The target is the toxin HigB-2, with the sequence: MKSVFVESTIFEKYRDEYLSDEEYRLFQAELMLNPKLGDVIQGTGGLRKIRVASKGKGKRGGSRIIYYFLDEKRRFYLLTIYGKNEMSDLNANQRKQLMAFMEAWRNEQS

The starting binder is a nanobody (VHH), numbered sequentially along its chain: EVQLVESGGGVVQPGGSLRLSCVASRITYGVILMAWYRQTPGNQRDWLATIDLLDRTKYADSVKGRFTVSRDNAKNTVYLQMNSLRPEDTALYYCRDDFFDYWGQGTLVTVSS

Backbone model:
Amino acid sequence: MKSVFVESTIFEKYRDEYLSDEEYRLFQAELMLNPKLGDVIQGTGGLRKIRVASKGKGKRGGSRIIYYFLDEKRRFYLLTIYGKNEMSDLNANQRKQLMAFMEAWRNEQS
Amino acid sequence: EVQLVESGGGVVQPGGSLRLSCVASRITYGVILMAWYRQTPGNQRDWLATIDLLDRTKYADSVKGRFTVSRDNAKNTVYLQMNSLRPEDTALYYCRDDFFDYWGQGTLVTVSS
């Protein structure tokens, strides 16, 4: 079964500011080979954060992508993209909200 | 099931302001990835603004500087603050769950002199 990438609106609107088309294609290929490469964000119902080399900045200086992998459909949901130091880590309240959202969403997938 | 409810629409004069609200009902946390759109009769919905799970935002050029999206996590509500309204902003305004692809019923904004 082929893997599918679904972009959120904000990911779609920001992607070109962070990744060239080639860098995005390589990121997609890497993730397809190892869907669980990104680190689990605890308490969010399975969201992962991955560091991506972008526009001459290696992985440490490049972009971060938050995503979810729906294993039974081999589908990636790309939720947001941002640069190093642009955004704070998720706080406890945000993690609780994401957990509830992800649980409701998974129930809709059944 | 998730249900999105917009409110705050109405009639205002040019140059006026309105604040729209979008509330996810029947679950507590349905507003994490939300976008605002608007639609005039006979046209497709136009994207206006988006807010993500980290409160990062983006705006369409047509509304940048006049519209502001924000979120109140305690109320599971996303707002669209609309300032300096123009007659061309008259439309039915929708919020959309960016992940589930659910739409609210819309709230009507009319800007008339």

All structures and binding effects described here come from computation and have not been measured in the laboratory.

D52V replaces the binder's CDR2 Asp52, which rests against target Ile10 and Thr80 and hydrogen-bonds to the latter. Given this edit, the model would expect greatly diminished binding, and the starting design remains the running best. The variant has no reliable placement on the target. Valine is branched and nonpolar, so it may disturb the polar contact or the shape of the loop.

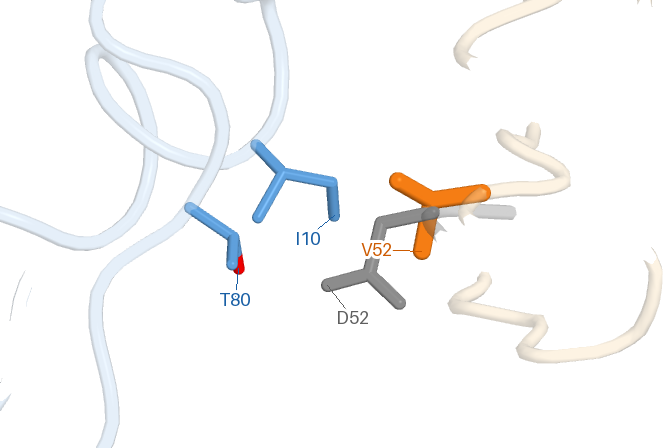
D52V is shown near target Ile10 and Thr80, with the old side chain in gray, the new one in orange and target residues in blue. Here and below, any dashes link polar atoms that lie close in one sampled model; only those that persist from model to model count as bonds in the text.

F100Y adds a hydroxyl to the binder's CDR3 Phe100, which lies against Phe101, Trp105 and Glu108 on a target helix. The modeled edit appears to enhance binding and is carried forward. Tyr100 keeps the same partners. The ring preserves the aromatic contact, and the hydroxyl plausibly suits the neighboring glutamate, although no hydrogen bond to it appears in this structure.

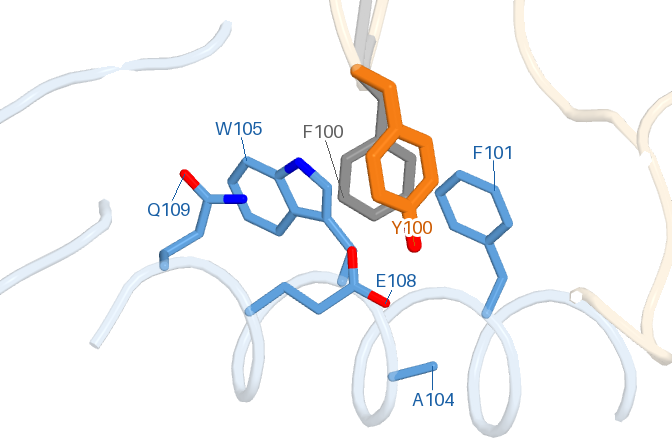
F100Y is shown with target Phe101, Trp105 and Glu108.

L33S/D52W/F99D alters all three binder CDRs. Leu33 contacts target Ser8 and Leu79, Asp52 contacts target Ile10 and Thr80, and Phe99 meets target Leu79, Phe101, Met102 and Trp105. Binding is expected to decrease sharply relative to the running best. No dependable arrangement of the complex emerges. A charge facing hydrophobic residues, a bulky ring at position 52 and the loss of leucine could each contribute.

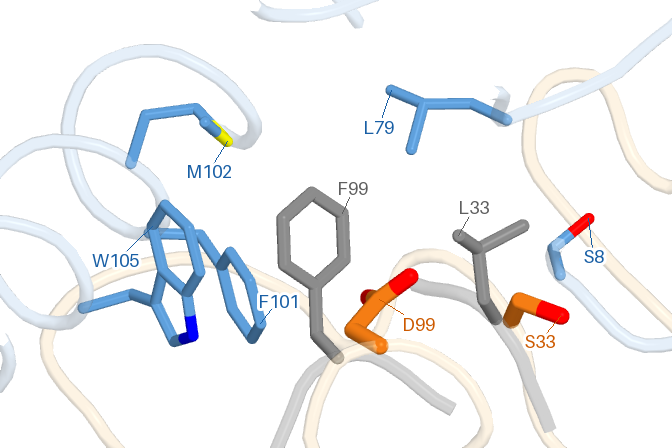
F99D and L33S are laid onto the earlier design's pose, near target Ser8, Leu79, Phe101, Met102 and Trp105.

Y29N/D98G changes the binder's CDR1 Tyr29, which touches target Ala100, and CDR3 Asp98, which contacts target Ser8 and hydrogen-bonds to the side chain and backbone of target Thr9. The variant's predicted grip loosens. Asn29 only grazes the target, while Gly98 makes a backbone hydrogen bond to target Thr9. Binder Ala35 and Trp47 also lose contact with that threonine. Weaker anchoring there is a plausible cause, but neither edit is isolated.

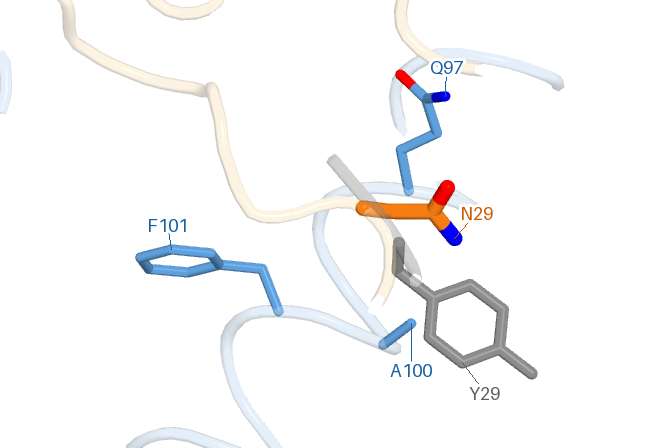
Y29N is shown with target Gln97, Ala100 and Phe101.

L33R/Y100G is built from the running best, in which Leu33 meets target Ser8 and Leu79, and Tyr100 meets target Phe101, Trp105 and Glu108. It is predicted to be much the weaker binder. Arg33 still reaches target Leu79, but Gly100 scarcely meets the helix, and binder Phe99 loses its backbone hydrogen bond to target Trp105. Removing the ring and placing a charge beside a leucine may both be costly.

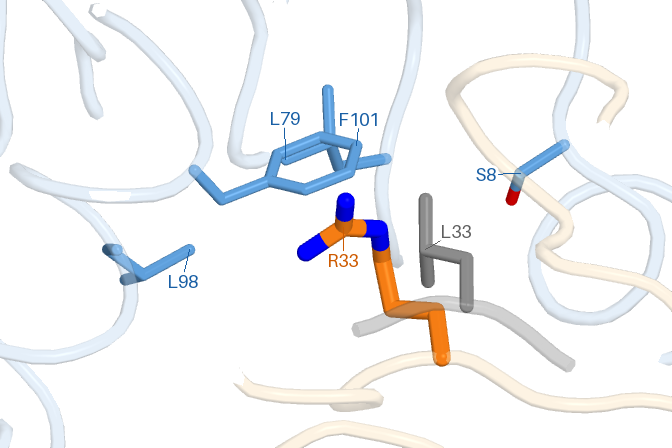
L33R is shown with target Ser8, Leu79, Leu98 and Phe101.

I27L changes the branching of the binder's CDR1 Ile27, which only brushes target Phe101. The variant is predicted to bind about equally well, and the edit is not retained. Leu27 makes the same faint contact, as might be expected from a side chain of similar size and character.

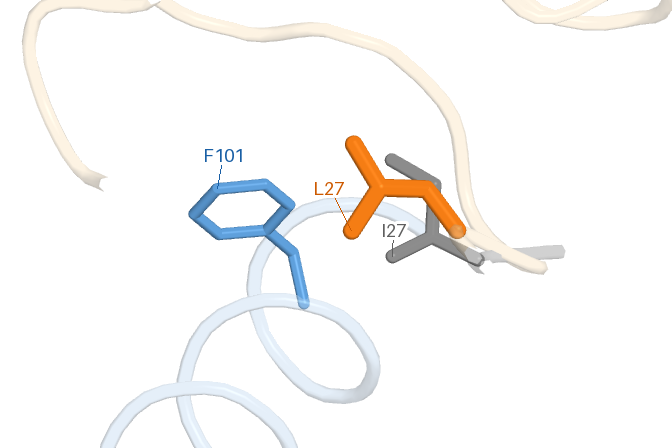
I27L is shown beside target Phe101.

L53F/L54Y enlarges adjacent residues in the binder's CDR2. Leu53 contacts target Ile66, Leu79, Thr80 and Leu98, and Leu54 contacts target Ile66, Tyr82, Met87 and Leu90. Given these edits, the model would expect improved binding, and both enter the running best. Phe53 keeps its predecessor's partners and adds target Leu90. Tyr54 lies against target Thr80, Tyr82, Met87 and Leu90 and hydrogen-bonds to Tyr82. The rings probably fill this largely hydrophobic surface more completely, though their separate contributions are unknown.

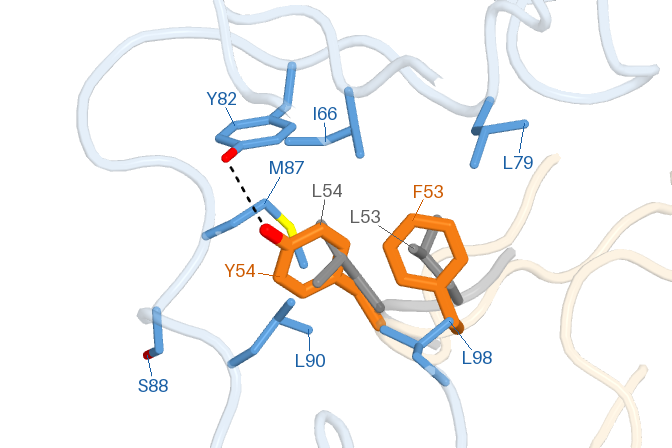
L53F and L54Y are shown among target Ile66, Leu79, Tyr82, Met87, Leu90 and Leu98.

G30L adds a side chain at the binder's CDR1 Gly30, which is in marginal contact with target Gln97 and Phe101. The modeled edit appears to impair binding. Leu30 rests against both residues, but binder Tyr29 loses target Ala100 and binder Leu33 loses target Ser8. The added bulk may displace the loop, or the loop may need a backbone shape that glycine adopts more easily.

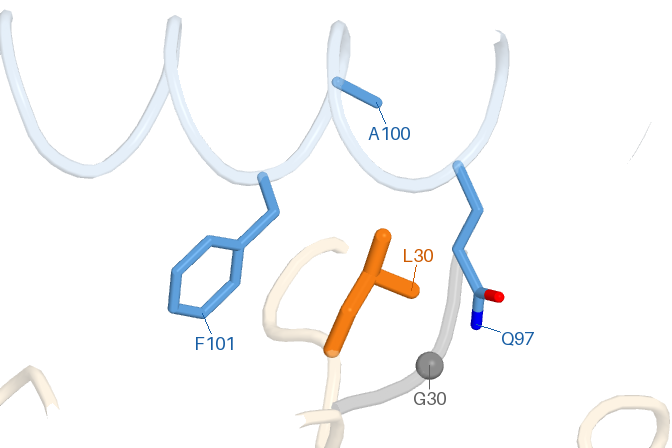
G30L is shown with target Gln97, Ala100 and Phe101.

F99Q replaces the binder's CDR3 Phe99, which sits among target Tyr77, Leu79, Phe101, Met102 and Trp105. Binding is expected to fall far below that of the running best. Of those partners Gln99 keeps only Phe101, and it hydrogen-bonds to target Thr9 instead. Binder Leu33 shifts from target Leu79 toward Thr9, Ile10 and Lys13. The rearrangement suggests that the ring anchors the binder in a hydrophobic pocket, a role that new hydrogen bonds do not replace.

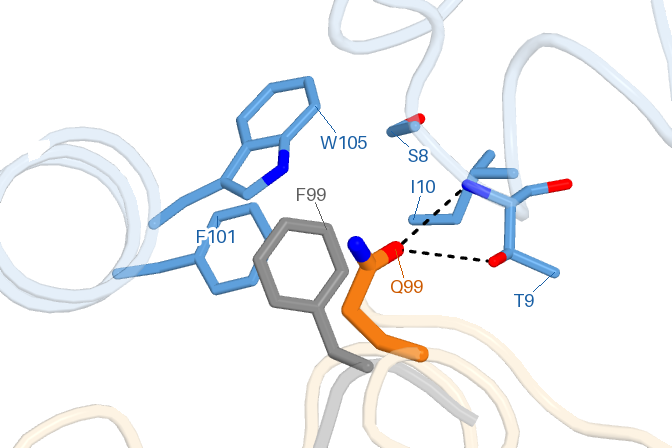
F99Q is shown with the old binder laid onto the new pose, near target Thr9, Phe101 and Trp105.

I32Q/R56S/D97N edits a residue in each binder CDR. Ile32 contacts target Leu98 and Phe101, and Asp97 skims target Phe101. Arg56 touches target Ile10, Tyr14, Tyr18 and Tyr82, hydrogen-bonds to Tyr18 and the Ile81 backbone, and forms a salt bridge with Glu86. The predicted grip tightens, and all three edits are carried forward.

Gln32 and Asn97 keep the earlier contacts, whereas Ser56 touches only target Met87. Binder Ile27 gains target Ala104 and Trp105, and the backbone of binder Glu1 hydrogen-bonds to target Glu108. A closer fit along that helix may outweigh the lost arginine contacts, but no single edit can be credited. Binder Asp52 also loses its hydrogen bond to target Thr80, so that bond alone is unlikely to explain the sensitivity of position 52.

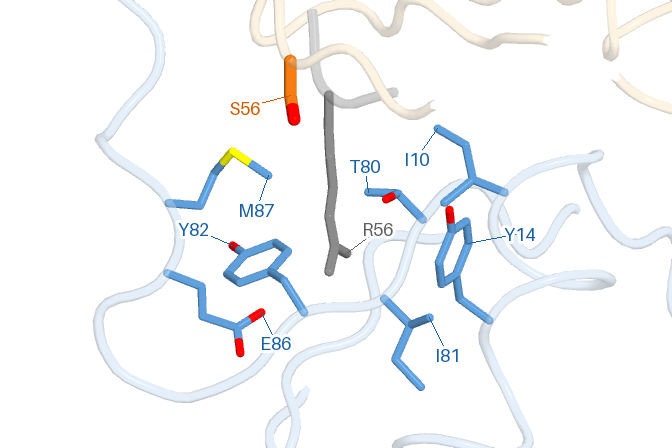
R56S is shown with target Ile10, Tyr14, Ile81, Tyr82, Glu86 and Met87.

Y29L/F53I removes two rings from the running best: Tyr29, against target Gln97 and Ala100, and Phe53, against target Leu47, Ile66, Leu79 and Leu98. The variant is computed to be a far weaker binder. Leu29 only brushes target Phe101, and Ile53 keeps just target Ile66 and Leu98. Binder Ile27 also loses target Ala104 and Trp105. An underfilled pocket at position 53 is a reasonable explanation, although the edits are not separated.

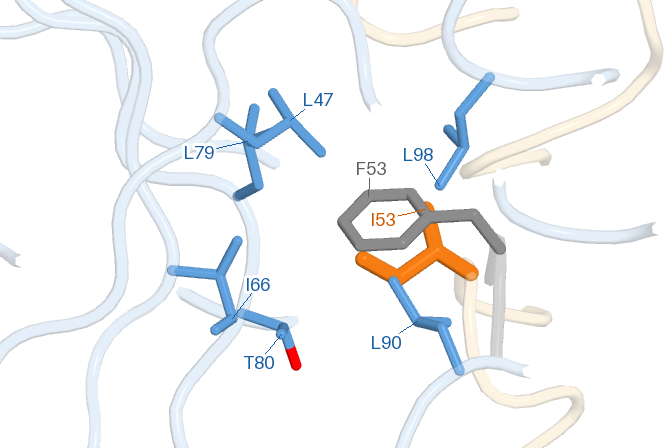
F53I is shown with target Leu47, Ile66, Leu79 and Leu98.

Y54R replaces the binder's CDR2 Tyr54, which contacts target Ile66, Tyr82, Met87, Ser88 and Leu90. Tyr54 also hydrogen-bonds to target Tyr82 and, through its backbone, to target Gln94. The variant is predicted to bind much worse. Arg54 still reaches target Tyr82, Met87 and Leu90, but the other contacts and the hydrogen bonds are gone. A flexible, charged chain probably fits this mostly nonpolar site less well than a flat ring.

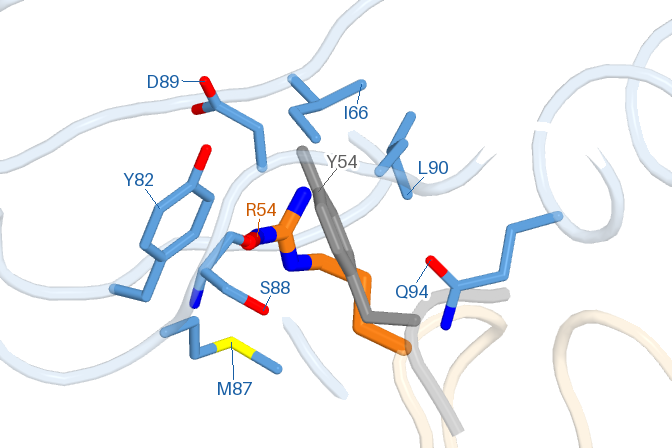
Y54R is shown with target Ile66, Tyr82, Met87, Ser88, Leu90 and Gln94.

Y29H puts a smaller ring in place of the binder's Tyr29, which lies on target Gln97 and Ala100. Given this edit, the model would expect essentially unaltered binding, so the running best stands. His29 keeps target Gln97, and binder Gln32 now touches it too. The lost contact with target Ala100 seems to matter little.

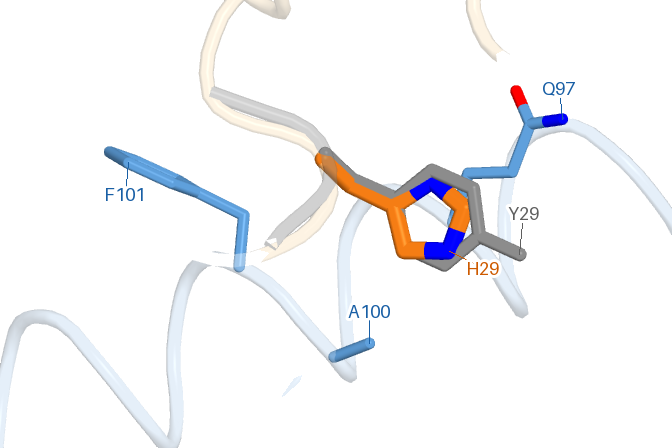
Y29H is shown with target Gln97, Ala100 and Phe101.

G30L/N97I places hydrophobic side chains at the binder's Gly30 and CDR3 Asn97, both of which only graze target Phe101. The modeled pair appears to impair binding. Ile97 now rests against that ring, while Leu30 makes faint contact with it and with target Ala104. Binder Ile27 loses target Phe101 and Trp105. Because G30L was also unfavorable alone, in an earlier background, it may account for the decline, leaving the effect of N97I uncertain.

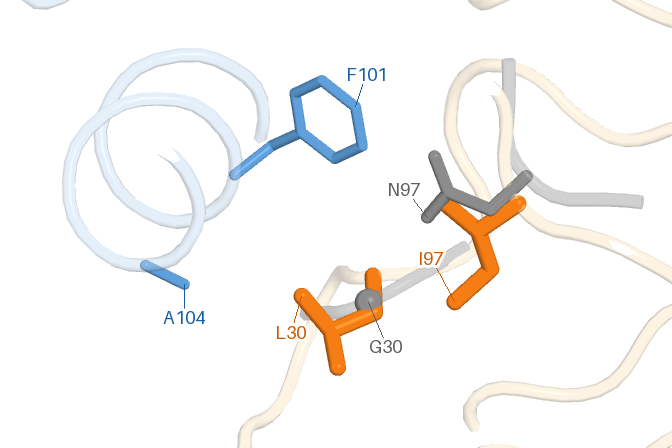
G30L and N97I are shown with target Phe101 and Ala104.

R26Y/I27T/K58Y alters the binder's CDR1 and CDR2. Arg26 skims target Glu108, Ile27 contacts target Phe101, Ala104 and Trp105, and Lys58 contacts target Ile10 and Tyr14. Binding is expected to decrease relative to the running best. Tyr58 keeps the lysine's partners, but Tyr26 and Thr27 make only glancing contact with the target. Reduced hydrophobic coverage at position 27 is a possible cause, though it is not tested alone.

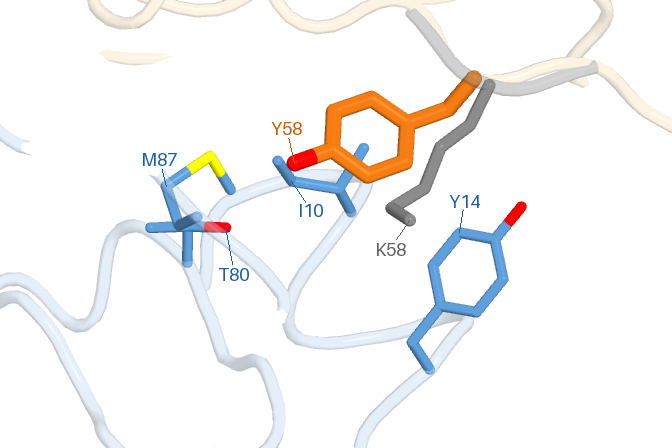
K58Y is shown with target Ile10, Tyr14, Thr80 and Met87.

Y29T substitutes a small polar residue for the binder's Tyr29, which contacts target Gln97 and Ala100. The predicted grip neither tightens nor loosens appreciably, and the edit is not kept. Thr29 hydrogen-bonds to the target backbone at Gln97 and Phe101, while binder Asn73 loses its hydrogen bond to target Gln97. These changes may offset one another. Together with Y29H, the result suggests that this position does not need tyrosine.

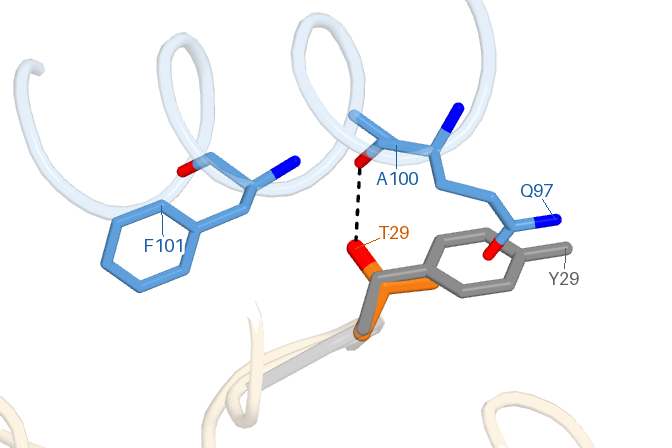
Y29T is shown beside target Gln97, Ala100 and Phe101.

Y100I is built from the running best, where Tyr100 lies against target Phe101, Trp105 and Glu108 and now hydrogen-bonds to the glutamate. The variant is predicted to be the weaker binder. Ile100 retains only target Trp105, and binder Phe99 loses its backbone hydrogen bond to that residue. Hydrophobicity alone seems insufficient here, since isoleucine lacks both the reach of a ring and the hydroxyl.

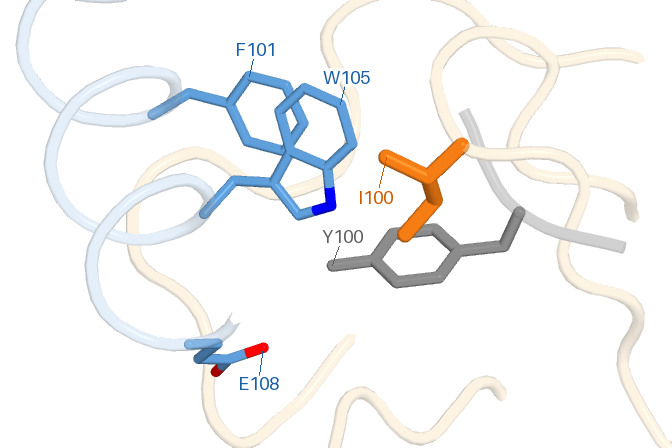
Y100I is shown with target Phe101, Trp105 and Glu108.

G30I/L33V/Y54G enlarges one binder residue and shortens two. Gly30 brushes target Phe101, Leu33 contacts target Leu79, and Tyr54 spans target Ile66, Tyr82, Met87, Ser88 and Leu90, with hydrogen bonds to Tyr82 and Gln94. The variant is predicted to bind far worse. Ile30 finds no consistent partner, and Val33 and Gly54 hardly reach the target. Loss of the tyrosine probably contributes, in line with Y54R, but the other edits may add to the cost.

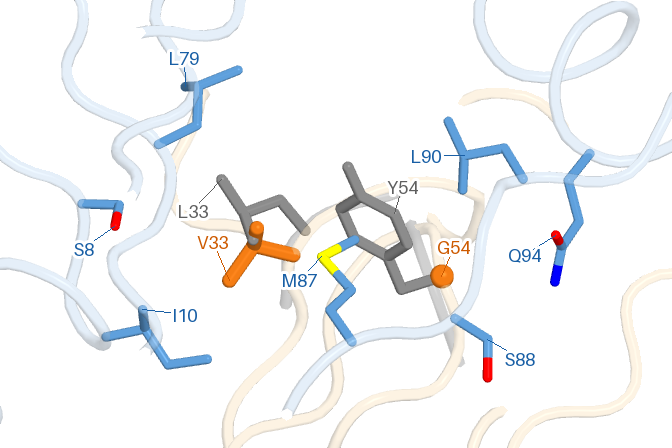
Y54G and L33V are shown with target Leu79, Met87, Leu90 and Gln94.

S56A removes the hydroxyl from the binder's CDR2 Ser56, which touches target Met87. Given this edit, the model would expect binding to be about unaltered, and serine is retained. Ala56 makes the same contact, suggesting that the hydroxyl adds little.

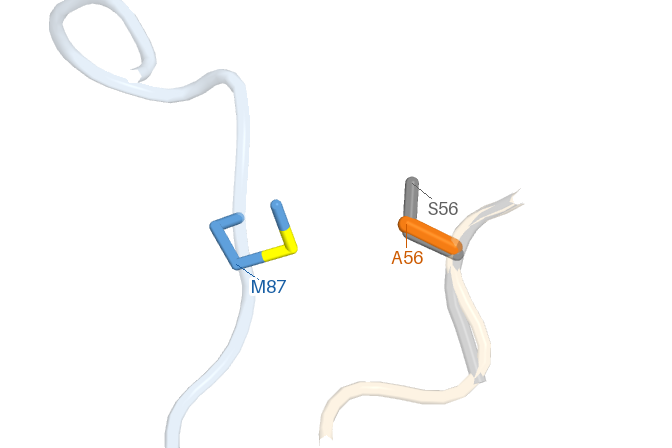
S56A is shown beside target Met87.

The best design overall carries I32Q/L53F/L54Y/R56S/D97N/F100Y. It has a confidently modeled interface and is predicted to bind far better than the starting nanobody.

Its sequence is: EVQLVESGGGVVQPGGSLRLSCVASRITYGVQLMAWYRQTPGNQRDWLATIDFYDSTKYADSVKGRFTVSRDNAKNTVYLQMNSLRPEDTALYYCRNDFYDYWGQGTLVTVSS

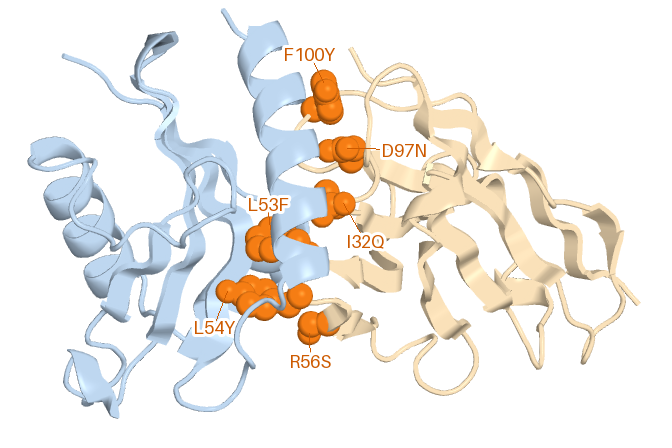
The final complex is shown with the target in pale blue, the binder in pale orange and the side chains that differ from the start as orange spheres.

Against HigB-2, the predictions favor aromatic side chains on two neighboring hydrophobic surfaces. In CDR3, binder Phe99 fills the site formed by target Leu79, Phe101, Met102 and Trp105. Binder Tyr100 lies on the same helix with its hydroxyl available to target Glu108, and is preferred to phenylalanine or isoleucine. In CDR2, binder Phe53 meets target Leu47, Ile66, Leu79 and Leu98, while binder Tyr54 combines contact with target Met87 and Leu90 with a hydrogen bond to Tyr82.

Around these rings, the predictions support keeping binder Asp52 and Gly30. Evidence from combined edits also points, less firmly, to a hydrophobic residue at binder position 27, leucine at 33, and aspartate at 98 to hydrogen-bond with target Thr9. Binder position 29 accepts tyrosine, histidine or threonine, and position 56 accepts serine or alanine. The changes to avoid are those that trade the central rings for charged, small polar or shorter side chains, put a hydrophobic residue at binder position 52, or add bulk at position 30, even where they create a new contact.